# Seventeen variants of an antibody on a strand-edged patch

The target is a pyridoxamine 5'-phosphate oxidase family protein from Actinomycetes, and the binder is an antibody Fv with a heavy and a light chain. The site poses a mixed problem. Target residues Phe25, Leu30, Leu64, Val107 and Met109 offer a greasy surface, but charged Glu49, Arg52, Asp105 and Lys108 sit among them, and strand backbone is there to be hydrogen-bonded. A binder must cover the grease without stranding a charge. Structures and binding outcomes alike are computed here; none is measured.

Residues are numbered sequentially along each chain shown.

Target sequence: MRHLATLTTLNTNGSPHVVPVGFTFDQPTLTARVITSGGSVKARNAAREGARAALCQVDGARWLTLSGQIRVLTDTEAVADAENRYARRYRIPKVNPQRVVLIMDVVKMMGRSA

Starting design: VH: EVKLQQSGAELARPGTSVKLSCKASGYTFTEYLIQWIKQRPGQGLEWIGAVLAFFNSARFSQKFKGKATLTADKSSSTAYMQLSSLSSEDSAVYFCARLHDFDTGGSIFILAYWGQGTSVTVSA VL: DIVMTQSQKFMSTSIGDRVSITCKASQNIGEFLAWYQQKPGQSPKLLIYSASTRHTGVPDRFIGSESGTDFTLTISNMQSEDLADYFCQQTKQFPLAFGAGTKLELK

Computed backbone of the complex, before any changes:
Amino acid sequence: MRHLATLTTLNTNGSPHVVPVGFTFDQPTLTARVITSGGSVKARNAAREGARAALCQVDGARWLTLSGQIRVLTDTEAVADAENRYARRYRIPKVNPQRVVLIMDVVKMMGRSA
Amino acid sequence: EVKLQQSGAELARPGTSVKLSCKASGYTFTEYLIQWIKQRPGQGLEWIGAVLAFFNSARFSQKFKGKATLTADKSSSTAYMQLSSLSSEDSAVYFCARLHDFDTGGSIFILAYWGQGTSVTVSA
Amino acid sequence: DIVMTQSQKFMSTSIGDRVSITCKASQNIGEFLAWYQQKPGQSPKLLIYSASTRHTGVPDRFIGSESGTDFTLTISNMQSEDLADYFCQQTKQFPLAFGAGTKLELK
Repeated sequence: MRHLATLTTLNTNGSPHVVPVGFTFDQPTLTARVITSGGSVKARNAAREGARAALCQVDGARWLTLSGQIRVLTDTEAVADAENRYARRYRIPKVNPQRVVLIMDVVKMMGRSA
Repeated sequence: EVKLQQSGAELARPGTSVKLSCKASGYTFTEYLIQWIKQRPGQGLEWIGAVLAFFNSARFSQKFKGKATLTADKSSSTAYMQLSSLSSEDSAVYFCARLHDFDTGGSIFILAYWGQGTSVTVSA
Repeated sequence: DIVMTQSQKFMSTSIGDRVSITCKASQNIGEFLAWYQQKPGQSPKLLIYSASTRHTGVPDRFIGSESGTDFTLTISNMQSEDLADYFCQQTKQFPLAFGAGTKLELK
């Protein structure tokens, strides 16, 4: 079963913005990806320089939080790569001409395996 | 207090391998990356890569892919770097370091905690 | 990748002088720059982050400033313990990147 996660980003005033997302994690590069519309609040929050974020996935008693710095990529190759990774984990995403990818460079990790 | 204690100096012959260690204390070892940095006189500091102990997975600077292998042992809170196929260009001081605390102000890419360094000398 | 350039490898100075060490980024990095001090035989120590914020315990004679992609570390009233190598680092993104360093020496 493929679980959604919560993505936490920070609004301009420092308050948390928390929404459910699908994500993919590339363990060899310690990089997480979220595909979303470019105009969304999470994308605007991620576009600020040095933006911090966290992805928390919960599955019963098991949980994982990936934390790091998040940024936005808009180039066609980066978006297509993220869409392909999303499709392998979840399903083929709907066509969205405004799609961007949020990239999180993971620097901190917390979790419980059981 | 965060501490990083590195292994002692290494003297090696060309073509061999060495494995350096970095023992961490003062924080939850599995939660943060351990960075590795090379320093040769005149070349300054070069980032080699970083390992996250939770996954025992690492990211590397392109220059050091194939030269360095980064691993971590959770039970001993120790990160390792193996350098393979040594040449004179590998003679340097190698530091392990940890990034700034995530919940502290400023950028998370600041190197706040450093080991004391390990000298590697490669000679024929 | 972001490249950091410290054009002066050595700088001669005297105790009590005001000295400025420069660092240039290959692209806009905003304020995401750190300065490190390294004395002989020691590991680097964080001095400045966010271009101008002194790390805890750093004397106020160490002053960081920026103009565009040019960054400056100024030491007012230079002390003998300030003789060291100084490195800049961009703190914006992976891969981490440092300047080649500037060594302060007595005249």

In the starting model, heavy Phe54 and Phe55 cover the greasy patch, heavy Phe102 lies across Arg52 and Val107 of the target, and heavy Arg59 pairs with target Asp105. The light chain adds Phe32, Lys92 and Phe94 at the edge. Each variant below is made from the working design, the best one so far.

1. Is binding to the target worse or better with E31V, glutamate to valine in the first heavy-chain loop? Worse, the model predicts, so Glu31 stays. Valine keeps the contacts with target Lys108 and Met110 and the backbone pairing with Met109. Elsewhere, heavy Phe55 loses Leu64 and heavy Arg59 loses its packing on Thr29. A likely reason is charge: glutamate can complement the nearby lysine, and valine cannot.

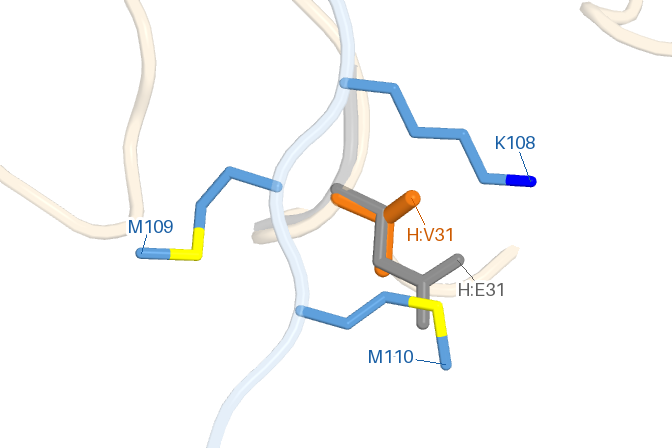
Heavy E31V, with the old side chain in gray, the new one in orange and target residues Lys108, Met109 and Met110 in blue. Here and below, any dashes link polar atoms that lie close in one sampled model; the discussion ignores those that don't recur across predictions.

2. Do D103N and T104S, neighbors in the third heavy-chain loop, together reduce the binder's affinity for the target? No, they are predicted to raise it, and both are carried forward. Residue 103 only grazes target Arg52 before and after, and residue 104 keeps its backbone hydrogen bond to that arginine. Heavy Phe55 even loses its contact with Leu64. The contacts do not explain the gain, nor does this pair show which change matters.

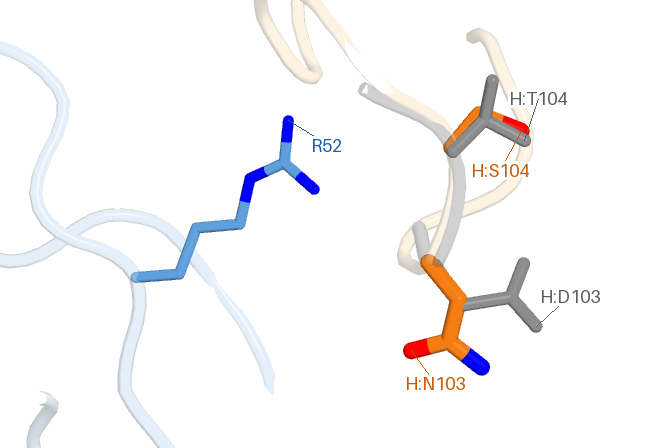
Heavy D103N and T104S beside target residue Arg52.

3. What verdict would you give L33F, F54I, F55I and S57R, all in the heavy chain, for binding the target? Strongly unfavorable; predicted binding drops far, and the working design stands. The antibody settles in a different pose. Phe33 leaves Val107 for Thr29 and Leu30, while Ile54 and Ile55 hold no steady contact where two phenylalanines had covered Leu64, Met109 and their neighbors. Arg57 pairs with target Asp105 but also sits near Arg71, a like charge. Losing both aromatic rings is a plausible cause, though four changes came together.

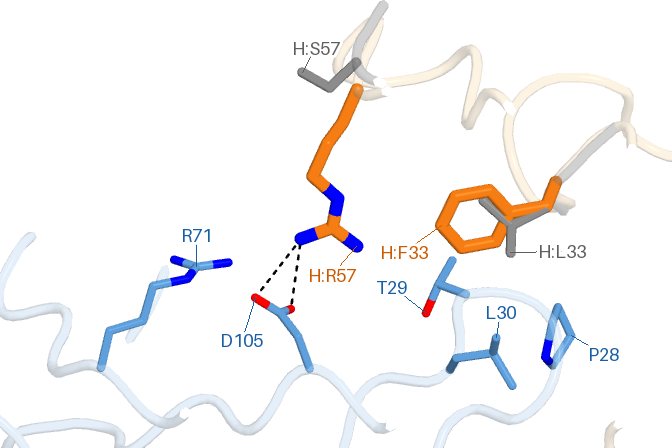
Heavy L33F and S57R, the old binder laid onto the new pose, with target residues Pro28, Thr29, Leu30, Arg71 and Asp105.

4. How does the variant with heavy F102Y, G106A and I108R plus light F94A compare with the working design in its affinity for the target? It falls far short in the prediction, and none of the four is kept. Before, heavy Phe102 and Ile108 packed around Arg52, Gly68 and Val107 of the target, Gly106 gave a backbone hydrogen bond to Arg52, and light Phe94 rested on Asp105 and Val107. Afterward the model finds no placement it can trust, so new contacts cannot be read. Arginine at 108 would bring a positive charge toward target Arg52, which may contribute.

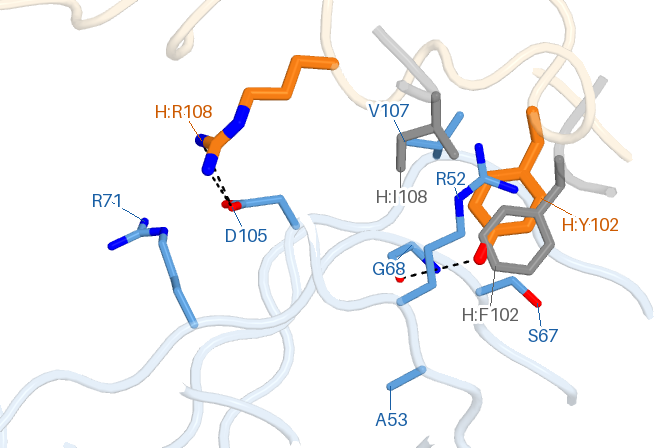
Heavy F102Y and I108R near target residues Arg52, Ala53, Ser67, Gly68, Arg71, Asp105 and Val107.

5. Is binding to the target worse or better with F32K in the light chain? Neither; it is predicted to be about the same, and Phe32 remains. The phenylalanine packs against target Glu49 and Gly50, whereas the lysine only brushes them. Perhaps a positive charge near Glu49 makes up for the lost packing.

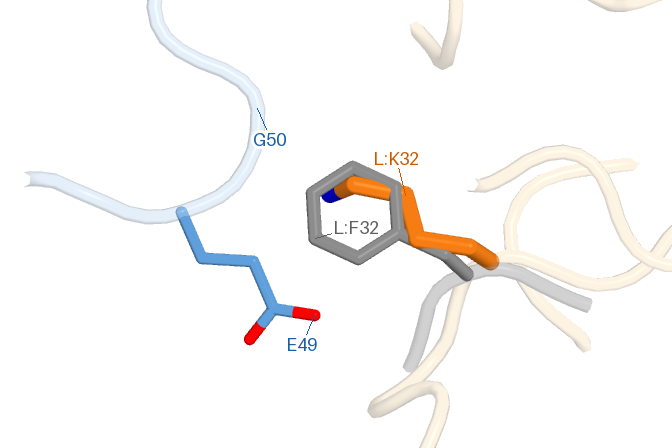
Light F32K near target residues Glu49 and Gly50.

6. Does S57A in the second heavy-chain loop reduce the binder's affinity for the target? No, the prediction is that it raises it, and Ala57 joins the working design. The serine had packed on target Gln27 and hydrogen-bonded to it; alanine merely grazes Gln27 and Leu30. In exchange, heavy Arg59 now packs on Leu30. As this is a single change, the result suggests that the serine's hydrogen bond was worth little here.

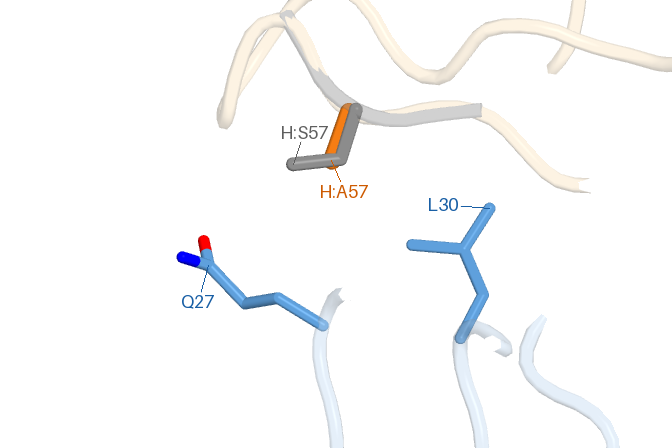
Heavy S57A near target residues Gln27 and Leu30.

7. What verdict would you give E31W, L33V and F55W in the heavy chain, together with N28Y in the light chain? Very unfavorable; binding is predicted to fall far, and the working design is unchanged. Glu31 had lain along Lys108, Met109 and Met110 of the target, Leu33 on Val107, and Phe55 on Phe25, Gln27 and Met109. Light Asn28 had no steady contact to lose. The variant has no reliable modelled placement, so blame cannot be assigned, though tryptophan's extra bulk may fit poorly at two positions already in close contact.

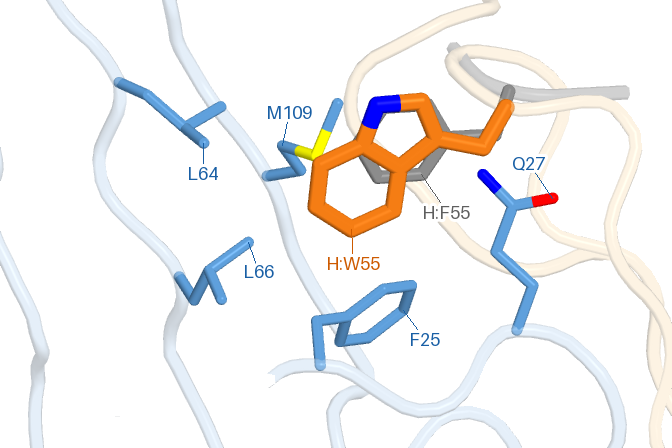
Heavy F55W near target residues Phe25, Gln27, Leu64, Leu66 and Met109.

8. When you have a moment, how does the variant carrying heavy L33S and F54D compare with the working design in its affinity for the target? It is predicted to fall far short, and both changes are dropped. Leu33 had packed on target Val107, and Phe54 on Leu64, Met109, Gly111 and Ser113. The new pose is too uncertain to interpret. Still, aspartate would put a negative charge where a ring had covered greasy side chains, a probable handicap.

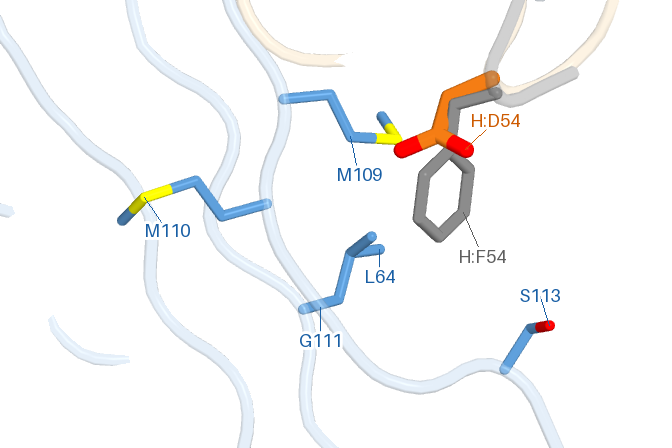
Heavy F54D, laid onto the earlier design's pose, with target residues Leu64, Met109, Met110, Gly111 and Ser113.

9. Is binding to the target worse or better with heavy Y32Q and L52Y? Much worse, by prediction, so Tyr32 and Leu52 stay. Tyr52 still packs on target Leu30 and Met109, as leucine did. Gln32, however, only skims Val107 and Lys108, where tyrosine had packed on the lysine. Heavy Glu31 loses its packing on Lys108, Arg59 on Leu30, and Phe102 on Val107. The missing aromatic ring beside Lys108 is the likelier culprit, but the two changes were not separated.

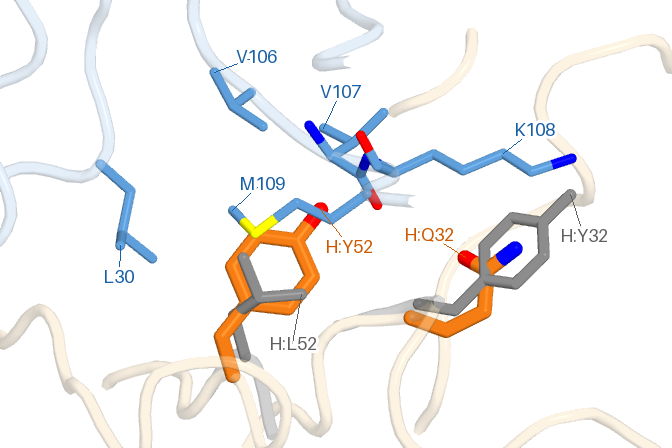
Heavy Y32Q and L52Y near target residues Leu30, Val106, Val107, Lys108 and Met109.

10. Does combining heavy F54L with G106Q reduce the binder's affinity for the target? Yes, it is predicted to reduce it greatly, and neither is kept. Leu54 holds on to Met109 but gives up Leu64, Gly111 and Ser113 of the target. Gln106 retains the backbone hydrogen bond to Arg52. Heavy Leu33 gains Leu30, while Phe55 loses Gln27. Leucine is greasy too, so the shortfall at 54 may lie in its smaller size and lack of a ring.

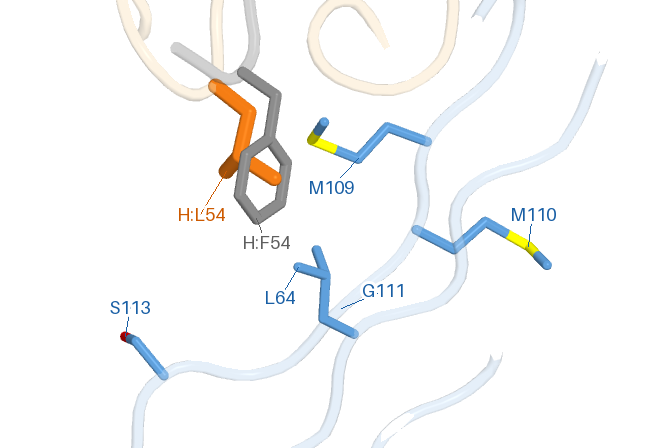
Heavy F54L near target residues Leu64, Met109, Met110, Gly111 and Ser113.

11. What verdict would you give I110T, in the third heavy-chain loop, for binding the target? Neutral; predicted binding is essentially flat, and Ile110 is retained. Neither side chain has a steady contact with the target. Heavy Phe109 picks up packing on Val107, with no clear benefit. A position this far from the surface probably has little direct say.

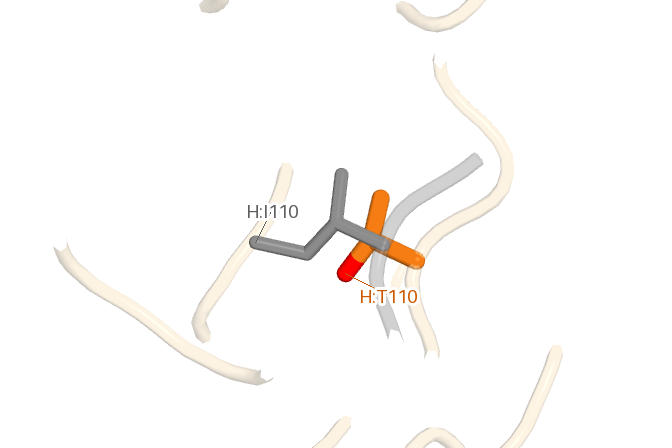
Heavy I110T, with no target residue close enough to be drawn.

12. How does the variant with heavy L33Q, H100P and G105P plus light F32K compare with the working design in its affinity for the target? It is predicted to outperform it, and all four changes are carried forward. Gln33 trades leucine's packing on target Val107 for packing on Leu30 and a side-chain hydrogen bond to the backbone of Val106. Residue 100 touches nothing steadily before or after, residue 105 still skims Arg52, and light Lys32 barely meets Glu49. Heavy Phe54 gains Met110 and Phe109 gains Asp105, while light Phe94 loses Val107. Gln33's new hydrogen bond is an attractive explanation, but the set does not isolate it.

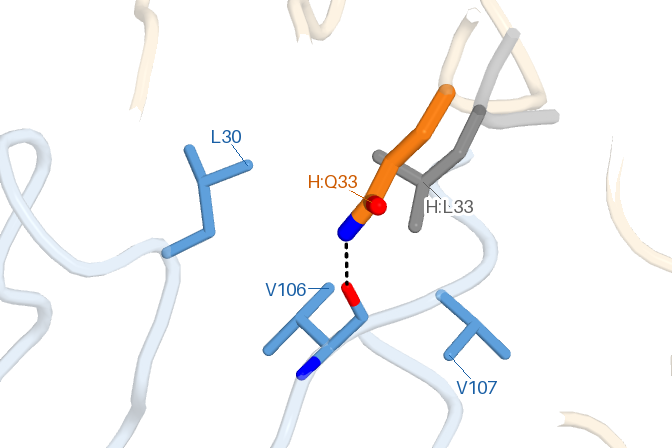
Heavy L33Q near target residues Leu30, Val106 and Val107.

13. Is binding to the target worse or better with heavy F54L, N103S and G106D plus light K92N? Far worse, the model predicts, and the working design holds. Leu54 keeps only Met109 out of a set that included Leu64, Met110 and Gly111. Ser103 still grazes Arg52, and the backbone hydrogen bonds from heavy 106 to Arg52 and light 92 to Gln69 survive. Heavy Leu52 loses Leu30, and Phe55 loses Gln27. The smaller side chain at 54 again looks costly, though it did not change alone.

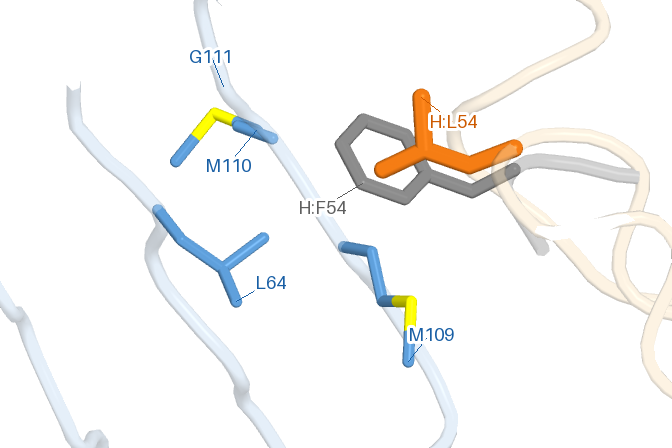
Heavy F54L near target residues Leu64, Met109, Met110 and Gly111.

14. Do heavy Y32G, F55Q, F102D and N103Q together reduce the binder's affinity for the target? Yes, by a wide margin in the prediction, and none is adopted. Gly32 hardly reaches Val107 and no longer packs on Lys108. Gln55 keeps Met109 but loses Phe25, Gln27 and Leu64. Asp102 forms a salt bridge with target Lys108 and keeps its backbone bond to Arg52, yet gives up phenylalanine's broad packing. Gln103 still skims Arg52, and Gln33 shifts from Leu30 to Val107. Three aromatic rings vanish at once, which one new salt bridge apparently cannot repay.

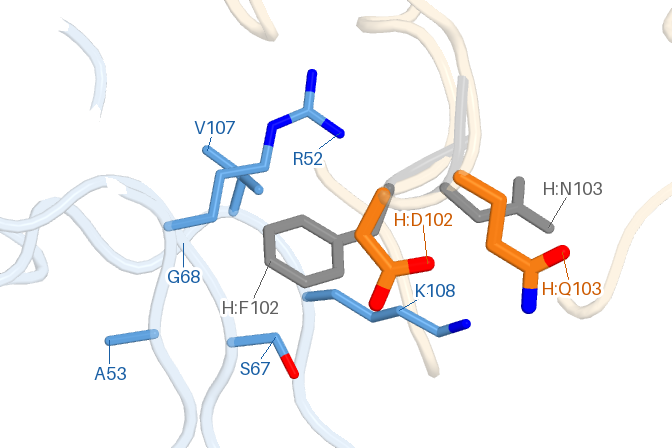
Heavy F102D and N103Q near target residues Arg52, Ala53, Ser67, Gly68, Val107 and Lys108.

15. What verdict would you give Q33I, L52D, A58E and F102M, all heavy, for binding the target? Highly unfavorable; predicted binding falls far, and all four are set aside. Gln33 had its hydrogen bond to the Val106 backbone, Leu52 packed on Leu30 and Met109, Ala58 grazed Gln27 and Pro28, and Phe102 spanned Arg52 to Lys108 on the target. The model cannot place the variant dependably. Aspartate at 52 would set a charge against greasy Leu30 and Met109, one plausible problem among several.

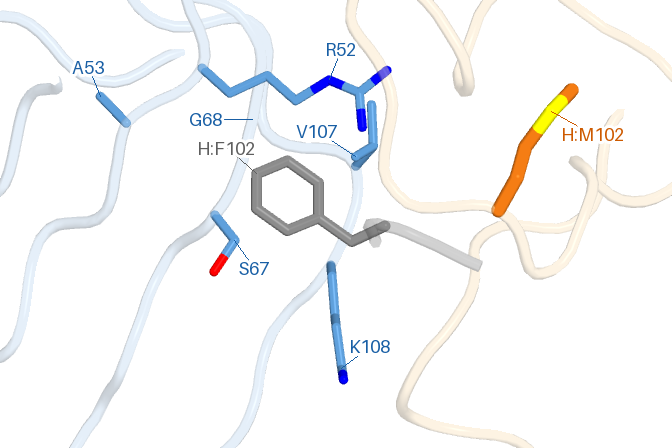
Heavy F102M, laid onto the earlier design's pose, with target residues Arg52, Ala53, Ser67, Gly68, Val107 and Lys108.

16. When you have a moment, how does the variant with heavy F102L and G106L compare with the working design in its affinity for the target? It is predicted to fall short, so Phe102 and Gly106 stay. Leu102 keeps its backbone hydrogen bond to Arg52 and its packing on Lys108, but loses Arg52, Ser67, Gly68 and Val107 as packing partners. Leu106 only grazes Arg52, its backbone bond gone, and Ser104 loses its own as well. Reduced packing and fewer hydrogen bonds both fit the result.

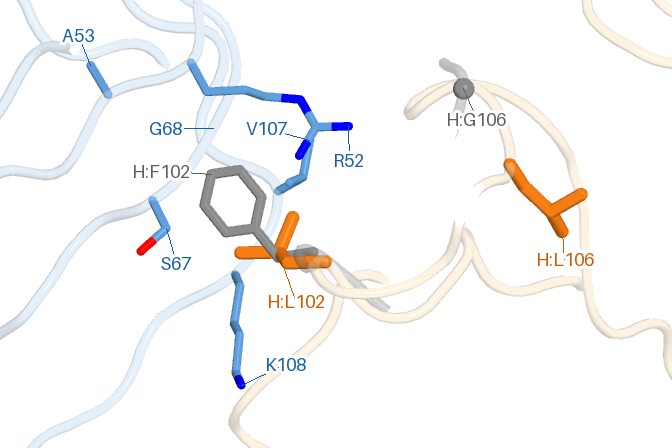
Heavy F102L and G106L near target residues Arg52, Ala53, Ser67, Gly68, Val107 and Lys108.

17. Is binding to the target worse or better with heavy L52F and F109I? Neither; it is predicted to stay about level, and the working design is kept. Phe52 holds Leu30 and Met109 and adds Val106, Val107 and Lys108. Ile109 keeps Gln69 but loses Asp105. Heavy Arg59 gains Pro28 and light Phe94 gains Val107, while heavy Phe55 loses Gln27 and Ile108 loses Gln69. Gains and losses may simply offset each other.

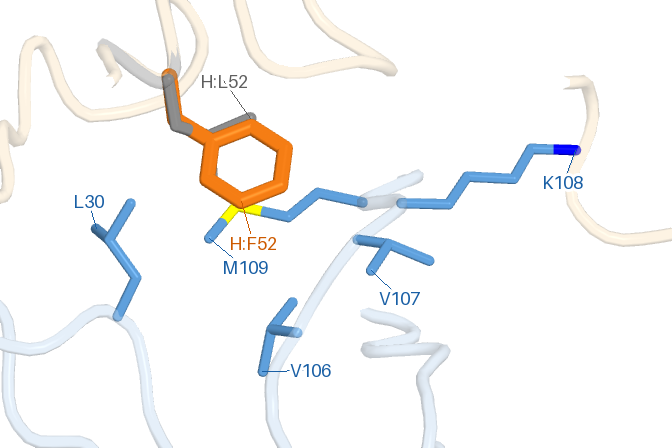
Heavy L52F near target residues Leu30, Val106, Val107, Lys108 and Met109.

The overall best is therefore the design reached in paragraph 12, predicted to bind far better than the start. It carries heavy L33Q, S57A, H100P, D103N, T104S and G105P, and light F32K.

Final design: VH: EVKLQQSGAELARPGTSVKLSCKASGYTFTEYQIQWIKQRPGQGLEWIGAVLAFFNAARFSQKFKGKATLTADKSSSTAYMQLSSLSSEDSAVYFCARLPDFNSPGSIFILAYWGQGTSVTVSA VL: DIVMTQSQKFMSTSIGDRVSITCKASQNIGEKLAWYQQKPGQSPKLLIYSASTRHTGVPDRFIGSESGTDFTLTISNMQSEDLADYFCQQTKQFPLAFGAGTKLELK

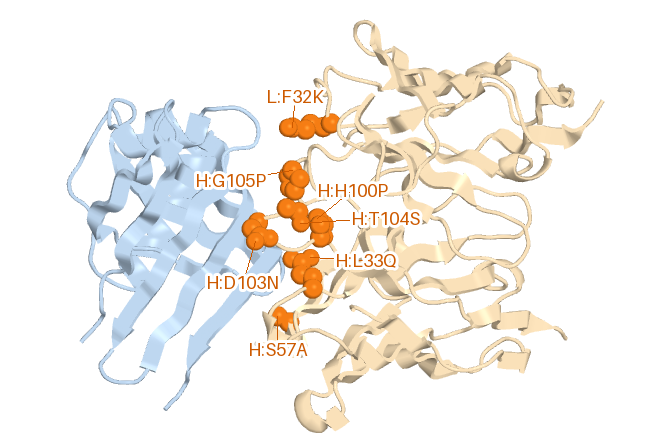
The whole final complex, with the target in pale blue, the binder in pale orange and the side chains that differ from the start as orange spheres.

What does this target want from a binder? The predictions favor large aromatic side chains at heavy 54, 55 and 102. Phe54 and Phe55 cover Leu64, Met109 and nearby residues, while Phe102 spans Arg52 to Lys108. Every replacement tried at these positions came in a losing variant, including leucine, isoleucine, aspartate and even other aromatics, though always alongside other changes. Near Lys108, the predictions favor glutamate at heavy 31, where valine alone does worse, and probably tyrosine at 32.

Heavy 33 appears to suit a side chain that can hydrogen-bond to the Val106 backbone: glutamine arrived in a winning set, while phenylalanine, valine, serine and isoleucine all came in losing ones. Heavy 52 seems to need a greasy contact with Leu30 and Met109; leucine serves, and phenylalanine is tolerated in the one pair tested. Heavy 57 is better small, since alanine alone beats serine. Arg59, never changed, pairs with Asp105 throughout the working designs.

Around Arg52, the backbone hydrogen bonds from heavy 102, 104 and 106 look worth protecting, and glycine at 106 is the safest choice seen. At the edge, light 32 accepts phenylalanine or lysine, and heavy 110 matters little. What to avoid, as far as these models can say, is a charge set into the greasy patch, a shrunken side chain where a phenylalanine does the covering, or a new salt bridge bought with lost aromatic packing.